The starting design was a 93-residue helical minibinder directed at a phage XkdN-like protein from Eubacteriales.

Starting binder: SALAEVAEIFNDQIRDVERLFRSPPRNPMRLFAYAYIEQMINFFAEDPRYADRVERARELYAELKAETDNARQREIVEQLRDVFDEMIELLLQ

Target: MKKEKTDITVTEGNEMSLINGLLKAADYKNNEVRTIEIKRGGETPLFSFDIRPLTADEVEQARHNATTYMPNPNNPKLPQIAKKSSDADFLAWEIYLATVGEMGNKIWDDKDLKAGLINQGHMVATNVDIIKAVLMSGEIEQVCKALDNISGDNTALFDYAKN

Predicted structure:
């Protein structure tokens, strides 16, 4: 045990235990991974993918990615004005950012998958168009509900409101 | 004009804010409503002719963020809409 200087001593072992606890708490993304299985009535899934929790910053990134902007006409040095936002793009961006695993979210960028979807007549222009083409709208909503649950289901709303 | 385009955008966003506060309180899309309200406040805050209305909008926004009852939140949103409608009308003069 290392020598204490005052009434309170932090030993090297106690300090390392606290730091390890803080590091473990910060590593929540690796500890809260969930597998999503898309079955559509079958006994085995058509496919599956893994998701991790999103931070408030990542949810804000999804909002930004789903939004188009224009310059402020009164002063272009001010923040840009959000013009149009897409609910479907926002939810798909959440899934994209949360997807983990061997390929991570690159499963949603696969060149052969994009080509096949285009051949089927899907519009594939952005990173999330593959997600929107492959998942039904109800499935996207259910995945995002699961994301909310593992991310602390009110984190994005409460963090935004408190900030 | 560019200001007419901004007015159309803000009118659409006011309608989206109202729609989002009719949805369940756990709806993560509500973050768009907060972003829209903040954007409109910040836009109008740059010109002192809106100062009293901006002050009122800031007060209502603080009340909205503190409110947990969904019906009361919708009432606050209606008051915010009225304040923003006034500022948009002035913007187009």
């Amino acid at each position: 045990m290392k020598k204490e200087k005052t009434d309170i001593t932090v030993t090297e072992g106690n300090e390392m235990s606290l730091i390890n606890g803080l590091l473990k708490a910060a590593d929540y993304k690796n500890n809260e991974v969930r597998t999503i299985e898309i079955k559509r009535g079958g006994e085995t899934p058509l496919f599956s993918f893994d998701i991790r929790p999103l931070t408030a910053d990542e949810v804000e990134q999804a909002r930004h990615n789903a939004t188009t902007y224009m310059p402020n006409p009164n002063n272009p040095k001010l923040p840009q004005i959000a013009k149009k936002s897409s609910d479907a793009d926002f939810l798909a961006w959440e899934i994209y950012l949360a997807t983990v695993g061997e390929m991570g979210n690159k499963i949603w960028d696969d060149k052969d998958l994009k080509a096949g979807l285009i051949n089927q007549g899907h519009m594939v222009a952005t990173n999330v168009d593959i997600i929107k083409a492959v998942l039904m709208s109800g499935e996207i909503e259910q995945v995002c509900k699961a994301l909310d649950n593992i991310s602390g289901d009110n984190t994005a709303l409460f963090d935004y409101a408190k900030n | 004009s560019a200001l007419a385009e901004v007015a159309e955008i803000f009118n659409d966003q006011i309608r989206d804010v109202e729609r989002l506060f009719r949805s369940p309180p756990r709806n993560p899309m509500r973050l768009f409503a907060y972003a829209y309200i903040e954007q409109m406040i910040n836009f109008f805050a740059e010109d002192p002719r809106y100062a009293d209305r901006v002050e009122r909008a800031r007060e209502l926004y603080a009340e909205l963020k503190a409110e947990t009852d969904n019906a009361r939140q919708r009432e606050i949103v209606e008051q915010l809409r009225d304040v923003f409608d006034e500022m948009i009308e002035l913007l187009l003069q």

All structures and changes in binding described here were predicted computationally, and none was confirmed by measurement.

The binder's first helix laid Val6 against target Met70 and Pro73, while its Arg19 paired with target Asp87. On the second helix, Met29 and Phe32 met the target around Phe90. Binder Gln13 and Gln39 both hydrogen-bonded to the backbone of target Ala82, in a strand.

## Mutant 1: V6I, F10Y, F32W

Introducing V6I, F10Y and F32W gave much looser predicted binding, and the starting design remained the current lead. The mutant could not be placed reliably on the target. Tryptophan may have been too bulky for the space binder Phe32 occupied among target Arg63, Ser85 and Phe90, but the three effects could not be separated.

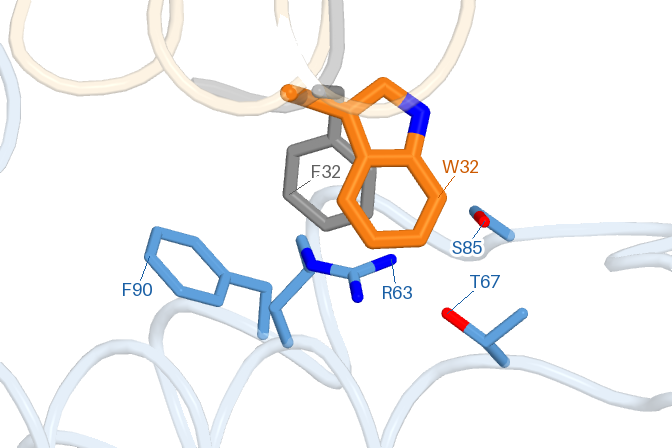
F32W overlaid on the starting pose, with the old side chain gray, the new one orange, and target Arg63, Ser85 and Phe90 blue. In every panel, a dashed line is a polar contact in that particular model; the text follows the consensus of the predictions, so the two can differ.

## Mutant 2: V6M, I9Y, L31V

Swapping in V6M, I9Y and L31V left a far weaker binder in the prediction, and none was kept. All three replaced interface residues: Val6 had touched target Met70 and Pro73, Ile9 target Lys83, and Leu31 target Arg63. Without a dependable model of the new complex, the cause stayed open.

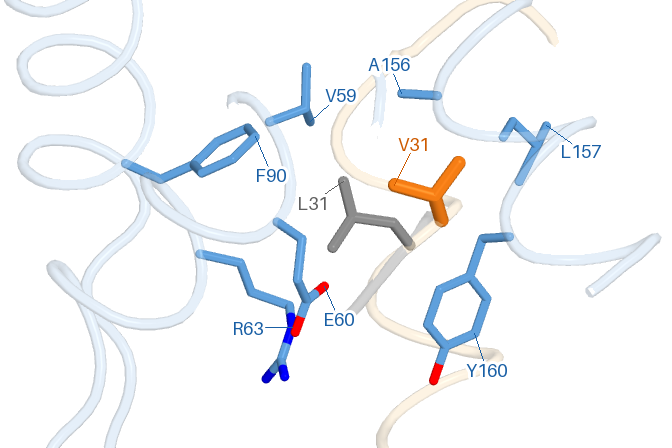
L31V overlaid on the starting pose, near target Val59, Glu60 and Arg63.

## Mutant 3: N11A, F32M, M40I

Relative to the current lead, N11A, F32M and M40I were predicted to disfavor complex formation, and were dropped. The binding mode became uncertain. Of the residues replaced, only Phe32 had steadily touched the target, so losing its ring beside target Phe90 was a plausible cost. The other mutations could also have disturbed the binder's own fold.

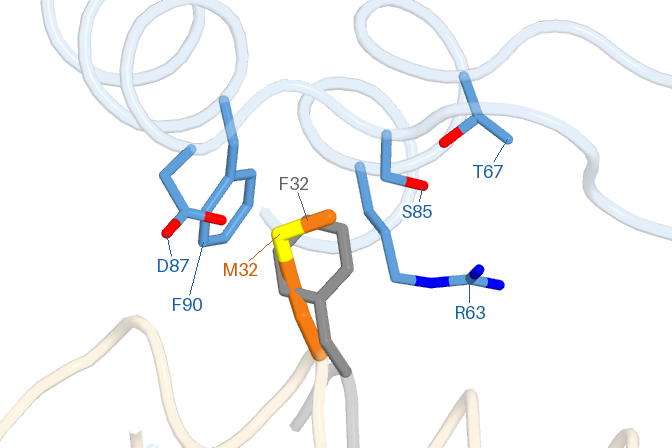
F32M beside target Arg63, Ser85 and Phe90.

## Mutant 4: P28G

With P28G, the computed affinity rose, and this mutant became the current lead. Binder Pro28, near the start of the second helix, had only grazed target Asp148, and Gly28 made similarly faint contact with target Val59, Phe90 and Asp153. The binder shifted, however, bringing its Asn27 against target Asp153 and taking its Leu31 off target Arg63. Removing the rigid proline ring may have let this end of the helix settle better.

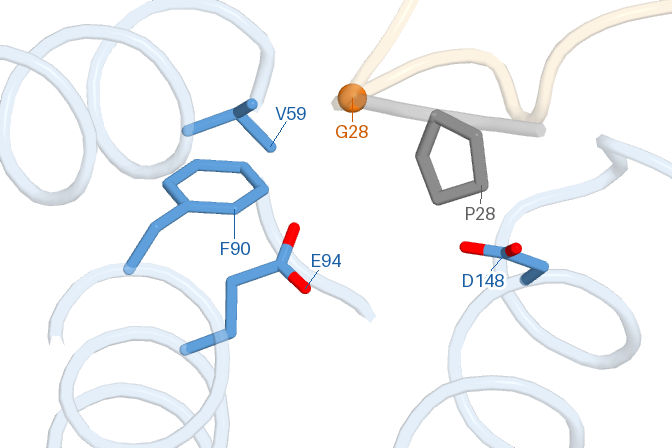
P28G near target Val59, Phe90, Glu94 and Asp148.

## Mutant 5: V6Y, L31F, F32I

The V6Y, L31F, F32I mutant was expected to bind far more avidly than the current lead, and replaced it. Binder Tyr6 hydrogen-bonded to target Asn72 and rested against Pro73, Asn74 and Ile81, offering a ring and a hydroxyl that valine lacked. Binder Phe31 kept leucine's contact with target Val59 and also reached Glu60, Asn154 and Thr155. Binder Ile32 held target Ser85 and Phe90 but released Arg63.

The binder moved again, exchanging the salt bridge from its Glu5 to target Lys83 for one from its Asp16 to target Lys84. Broader aromatic packing probably helped, though this mutant alone could not apportion the gain.

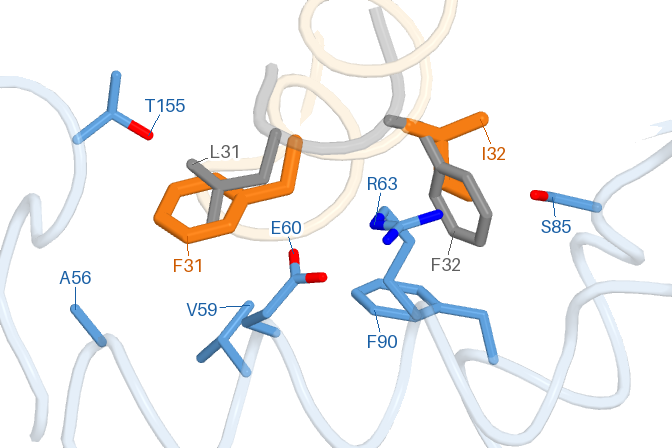
L31F and F32I among target Val59, Glu60, Arg63, Ser85 and Phe90.

## Mutant 6: G28N, F31Q, A66V

When G28N, F31Q and A66V were introduced, modelled binding loosened, so the current lead stood. Binder Asn28 gained a hydrogen bond to target Glu94, but Gln31 gave up the phenylalanine's packing around target Val59 and Glu60 and merely brushed Arg63. Binder position 66 made no lasting contact either way, and the salt bridge from binder Arg30 to target Asp153 disappeared. The losses apparently outweighed the new bond.

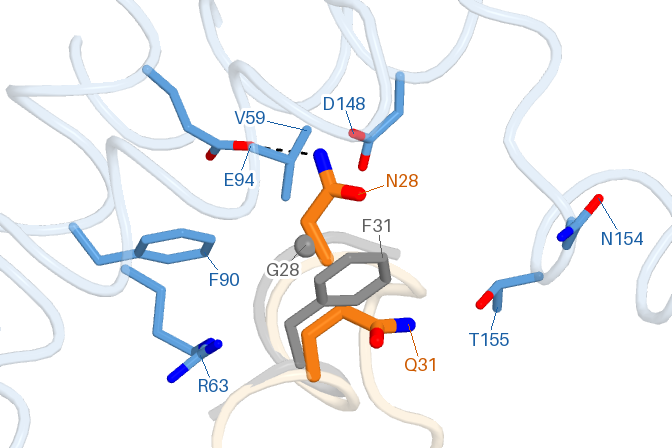
F31Q and G28N with target Val59, Arg63, Phe90 and Glu94.

## Mutant 7: L20Y

Swapping in L20Y left an about equally good binder by prediction, and it was not adopted. Binder Leu20 had scarcely reached target Asp87, whereas tyrosine lay against it and formed a hydrogen bond. That bond may have done little more than replace the aspartate's bonds to water.

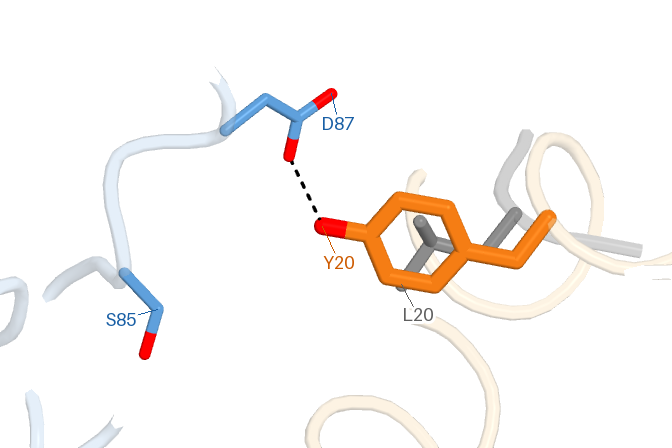
L20Y beside target Ser85 and Asp87.

## Mutant 8: Y6V

Compared with the current lead, Y6V seemed in the model to disfavor complex formation, so Tyr6 stayed. Valine still touched target Pro73 but lost the hydrogen bond to Asn72 and the packing against Asn74 and Ile81, and the binder shifted. This reversion showed that Tyr6 contributed in its own right, without distinguishing its ring from its hydroxyl.

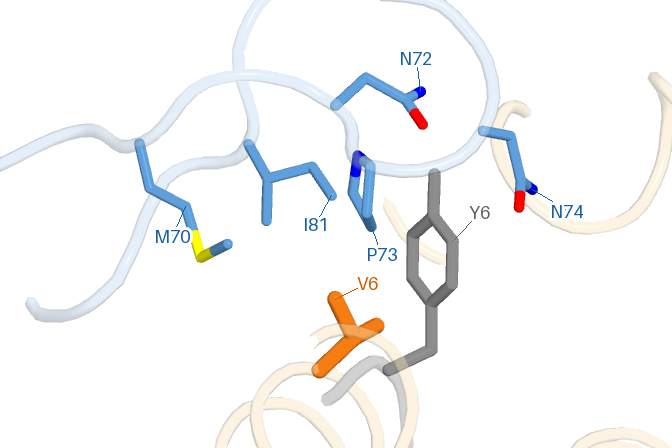
Y6V against target Asn72, Pro73, Asn74 and Ile81.

## Mutant 9: Y6D, D16V, R26F

With Y6D, D16V and R26F, predicted affinity fell sharply, and the mutant was set aside. No trustworthy complex emerged. The mutations removed the binder's Tyr6 ring, the charge that paired with target Lys84, and a loop arginine lying near target Glu141, Lys145 and Asp148. Any of these could have contributed.

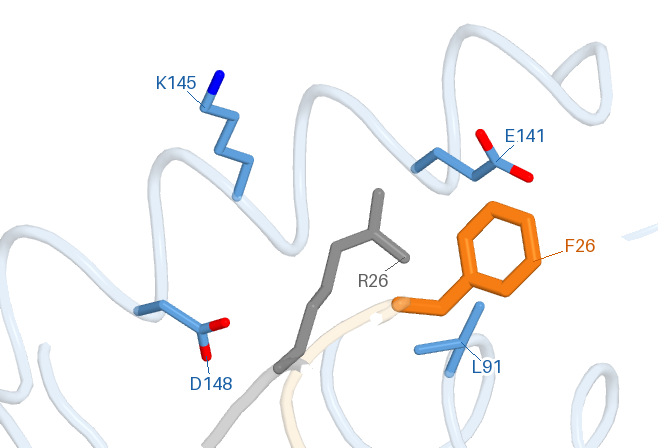
R26F overlaid on the current lead's pose, near target Leu91, Glu141, Lys145 and Asp148.

## Mutant 10: A2I, R19K, I32F

The A2I, R19K, I32F mutant was predicted to bind much less avidly than the current lead, which was retained. Its position on the target was unresolved. Binder Ala2 had touched target Pro73, Arg19 had paired with target Asp87, and Ile32 had sat against target Ser85 and Phe90. Phe32 had been accommodated in the starting design, so it might have suited the shifted interface less well, or the other mutations might have been responsible.

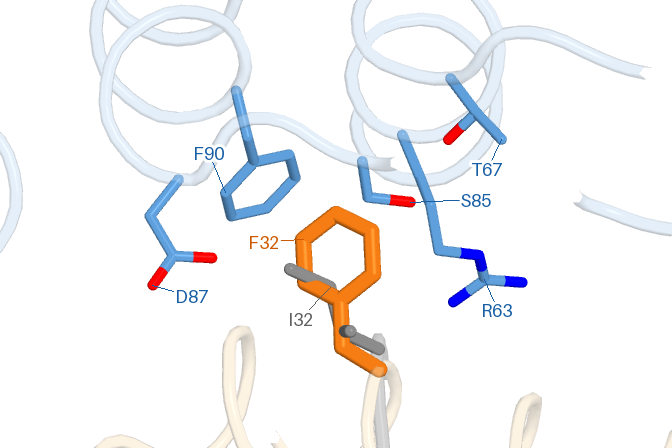
I32F among target Arg63, Ser85, Asp87 and Phe90.

## Mutant 11: N27I

Introducing N27I produced tighter predicted binding, and the mutant became the current lead. Binder Asn27 had hydrogen-bonded to the backbone of target Gly152 and leaned on Asp153. Isoleucine instead met target Leu157 and Phe158. Covering these hydrophobic helix residues probably repaid the lost polar contacts, which included the salt bridge from binder Arg30 to target Asp153.

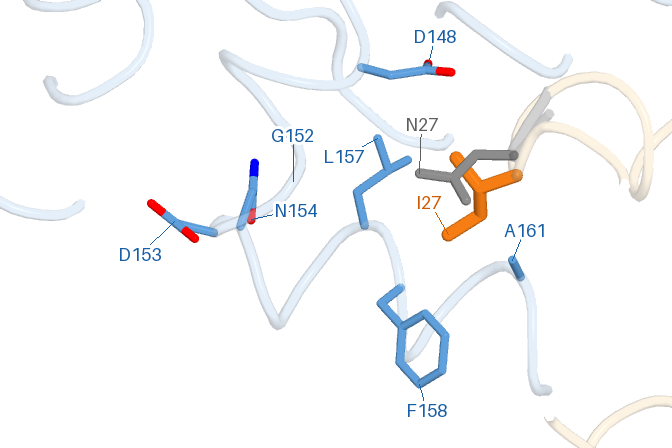
N27I near target Gly152, Asp153, Leu157 and Phe158.

## Mutant 12: F43Y

Substituting F43Y left the binder about as strong in the calculation, and Phe43 was kept. By this stage that second-helix residue had no stable contact with the target. Tyrosine only skimmed target Asn74, while binder Tyr6 lost its contact with the same residue, so the added hydroxyl appeared to offer little.

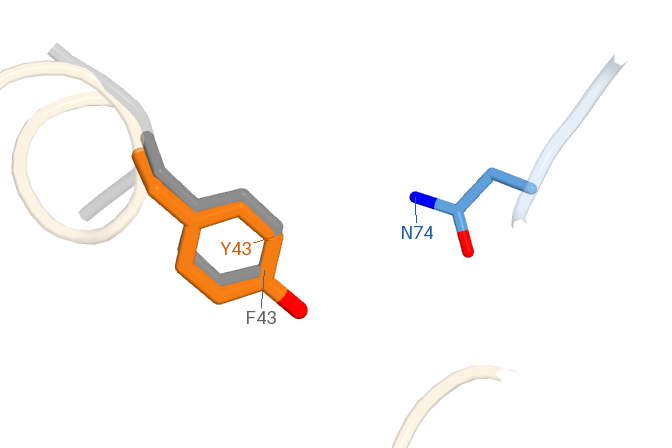
F43Y next to target Asn74.

## Mutant 13: L3N, Y6V, F31L

Relative to the current lead, L3N, Y6V and F31L were computed to disfavor complex formation, and were not carried forward. Binder Asn3 gained a hydrogen bond to target Asn74, but Val6 retained only target Pro73. Binder Leu31 touched only target Val59, where phenylalanine had also covered Ala56, Glu60 and Ala161. Since Y6V had been unfavorable alone, any separate cost of F31L remained uncertain.

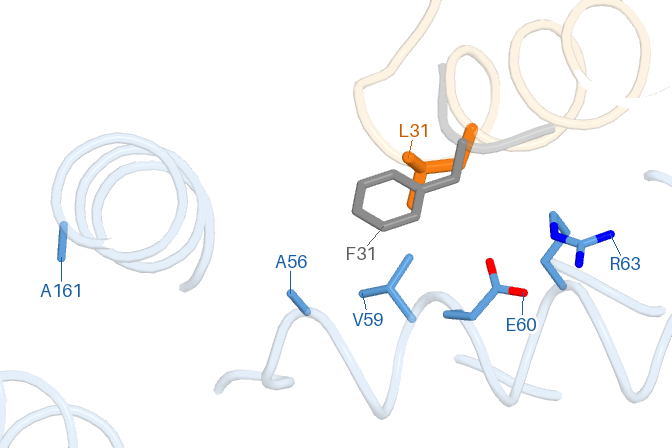
F31L facing target Ala56, Val59, Glu60 and Ala161.

## Mutant 14: Q39S

With Q39S, modelled affinity fell, and binder Gln39 was retained. Serine still hydrogen-bonded to the backbone of target Ala82 and added contact with Ile81, so the local contacts did not explain the decline. Farther away, binder Tyr6 switched its hydrogen bond from target Asn72 to the Pro71 backbone, and binder Ala2 and Glu5 left target Pro73. The shorter side chain may have altered how the first helix sat.

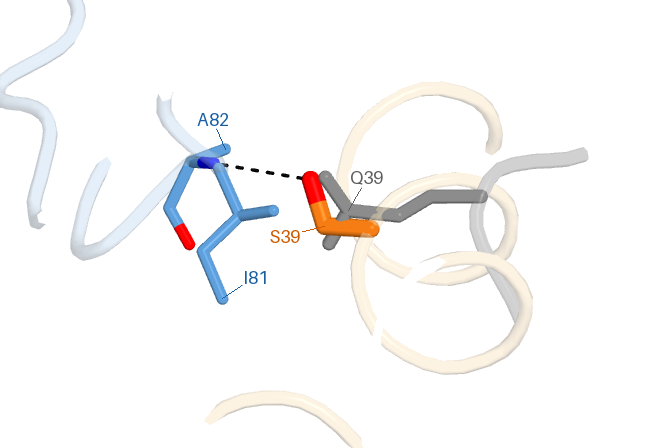
Q39S alongside target Ile81 and Ala82.

## Mutant 15: L20V

The L20V mutant was expected to bind far less avidly than the current lead, and was discarded. Losing binder Leu20's faint contact with target Asp87 hardly accounted for this. The binder also shifted, breaking the bond between its Tyr6 and target Asn72. Because tyrosine had been tolerated at position 20, valine's smaller size or its β-branching, which suits helices poorly, may have unsettled the first helix.

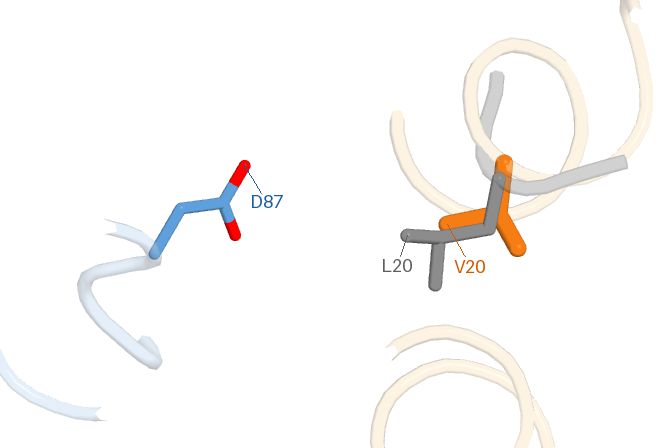
L20V near target Asp87.

## The final design

The best design was mutant 11, carrying V6Y, N27I, P28G, L31F and F32I. It was predicted to bind far better than the starting design, with a confidently modelled interface.

Final binder: SALAEYAEIFNDQIRDVERLFRSPPRIGMRFIAYAYIEQMINFFAEDPRYADRVERARELYAELKAETDNARQREIVEQLRDVFDEMIELLLQ

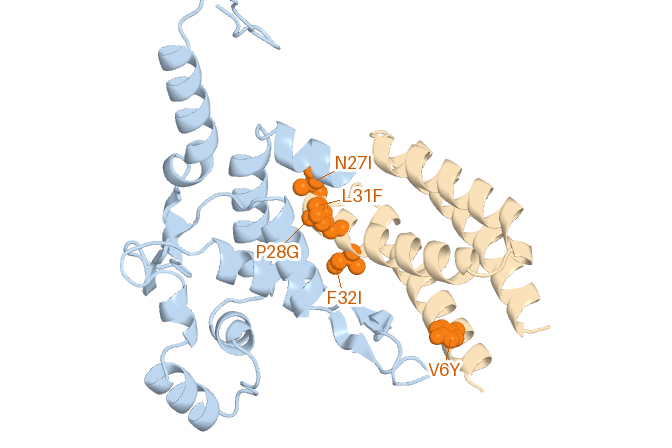
The final complex, with the target pale blue, the binder pale orange and the side chains that differ from the start as orange spheres.

The predictions favored tyrosine at binder position 6 against the target's Asn72 to Asn74 loop, a hydrophobic residue at 27 for target Leu157 and Phe158, and glycine over proline at 28. They also preferred glutamine to serine at 39, beside the backbone of target Ala82. Single mutations supported each of these choices. Binder Phe31 over target Val59 and binder Ile32 beside target Phe90 were favored only as part of a combination.

Around these positions, the final model paired binder Asp16 with target Lys84, binder Arg19 with target Asp87, and binder Arg26 with target Glu94 and Asp148, though none was tested alone. The predictions argued against valine at binder positions 6 and 20, and against giving up aromatic packing for a hydrogen bond elsewhere. Extra tyrosines at binder positions 20 and 43 brought no predicted benefit.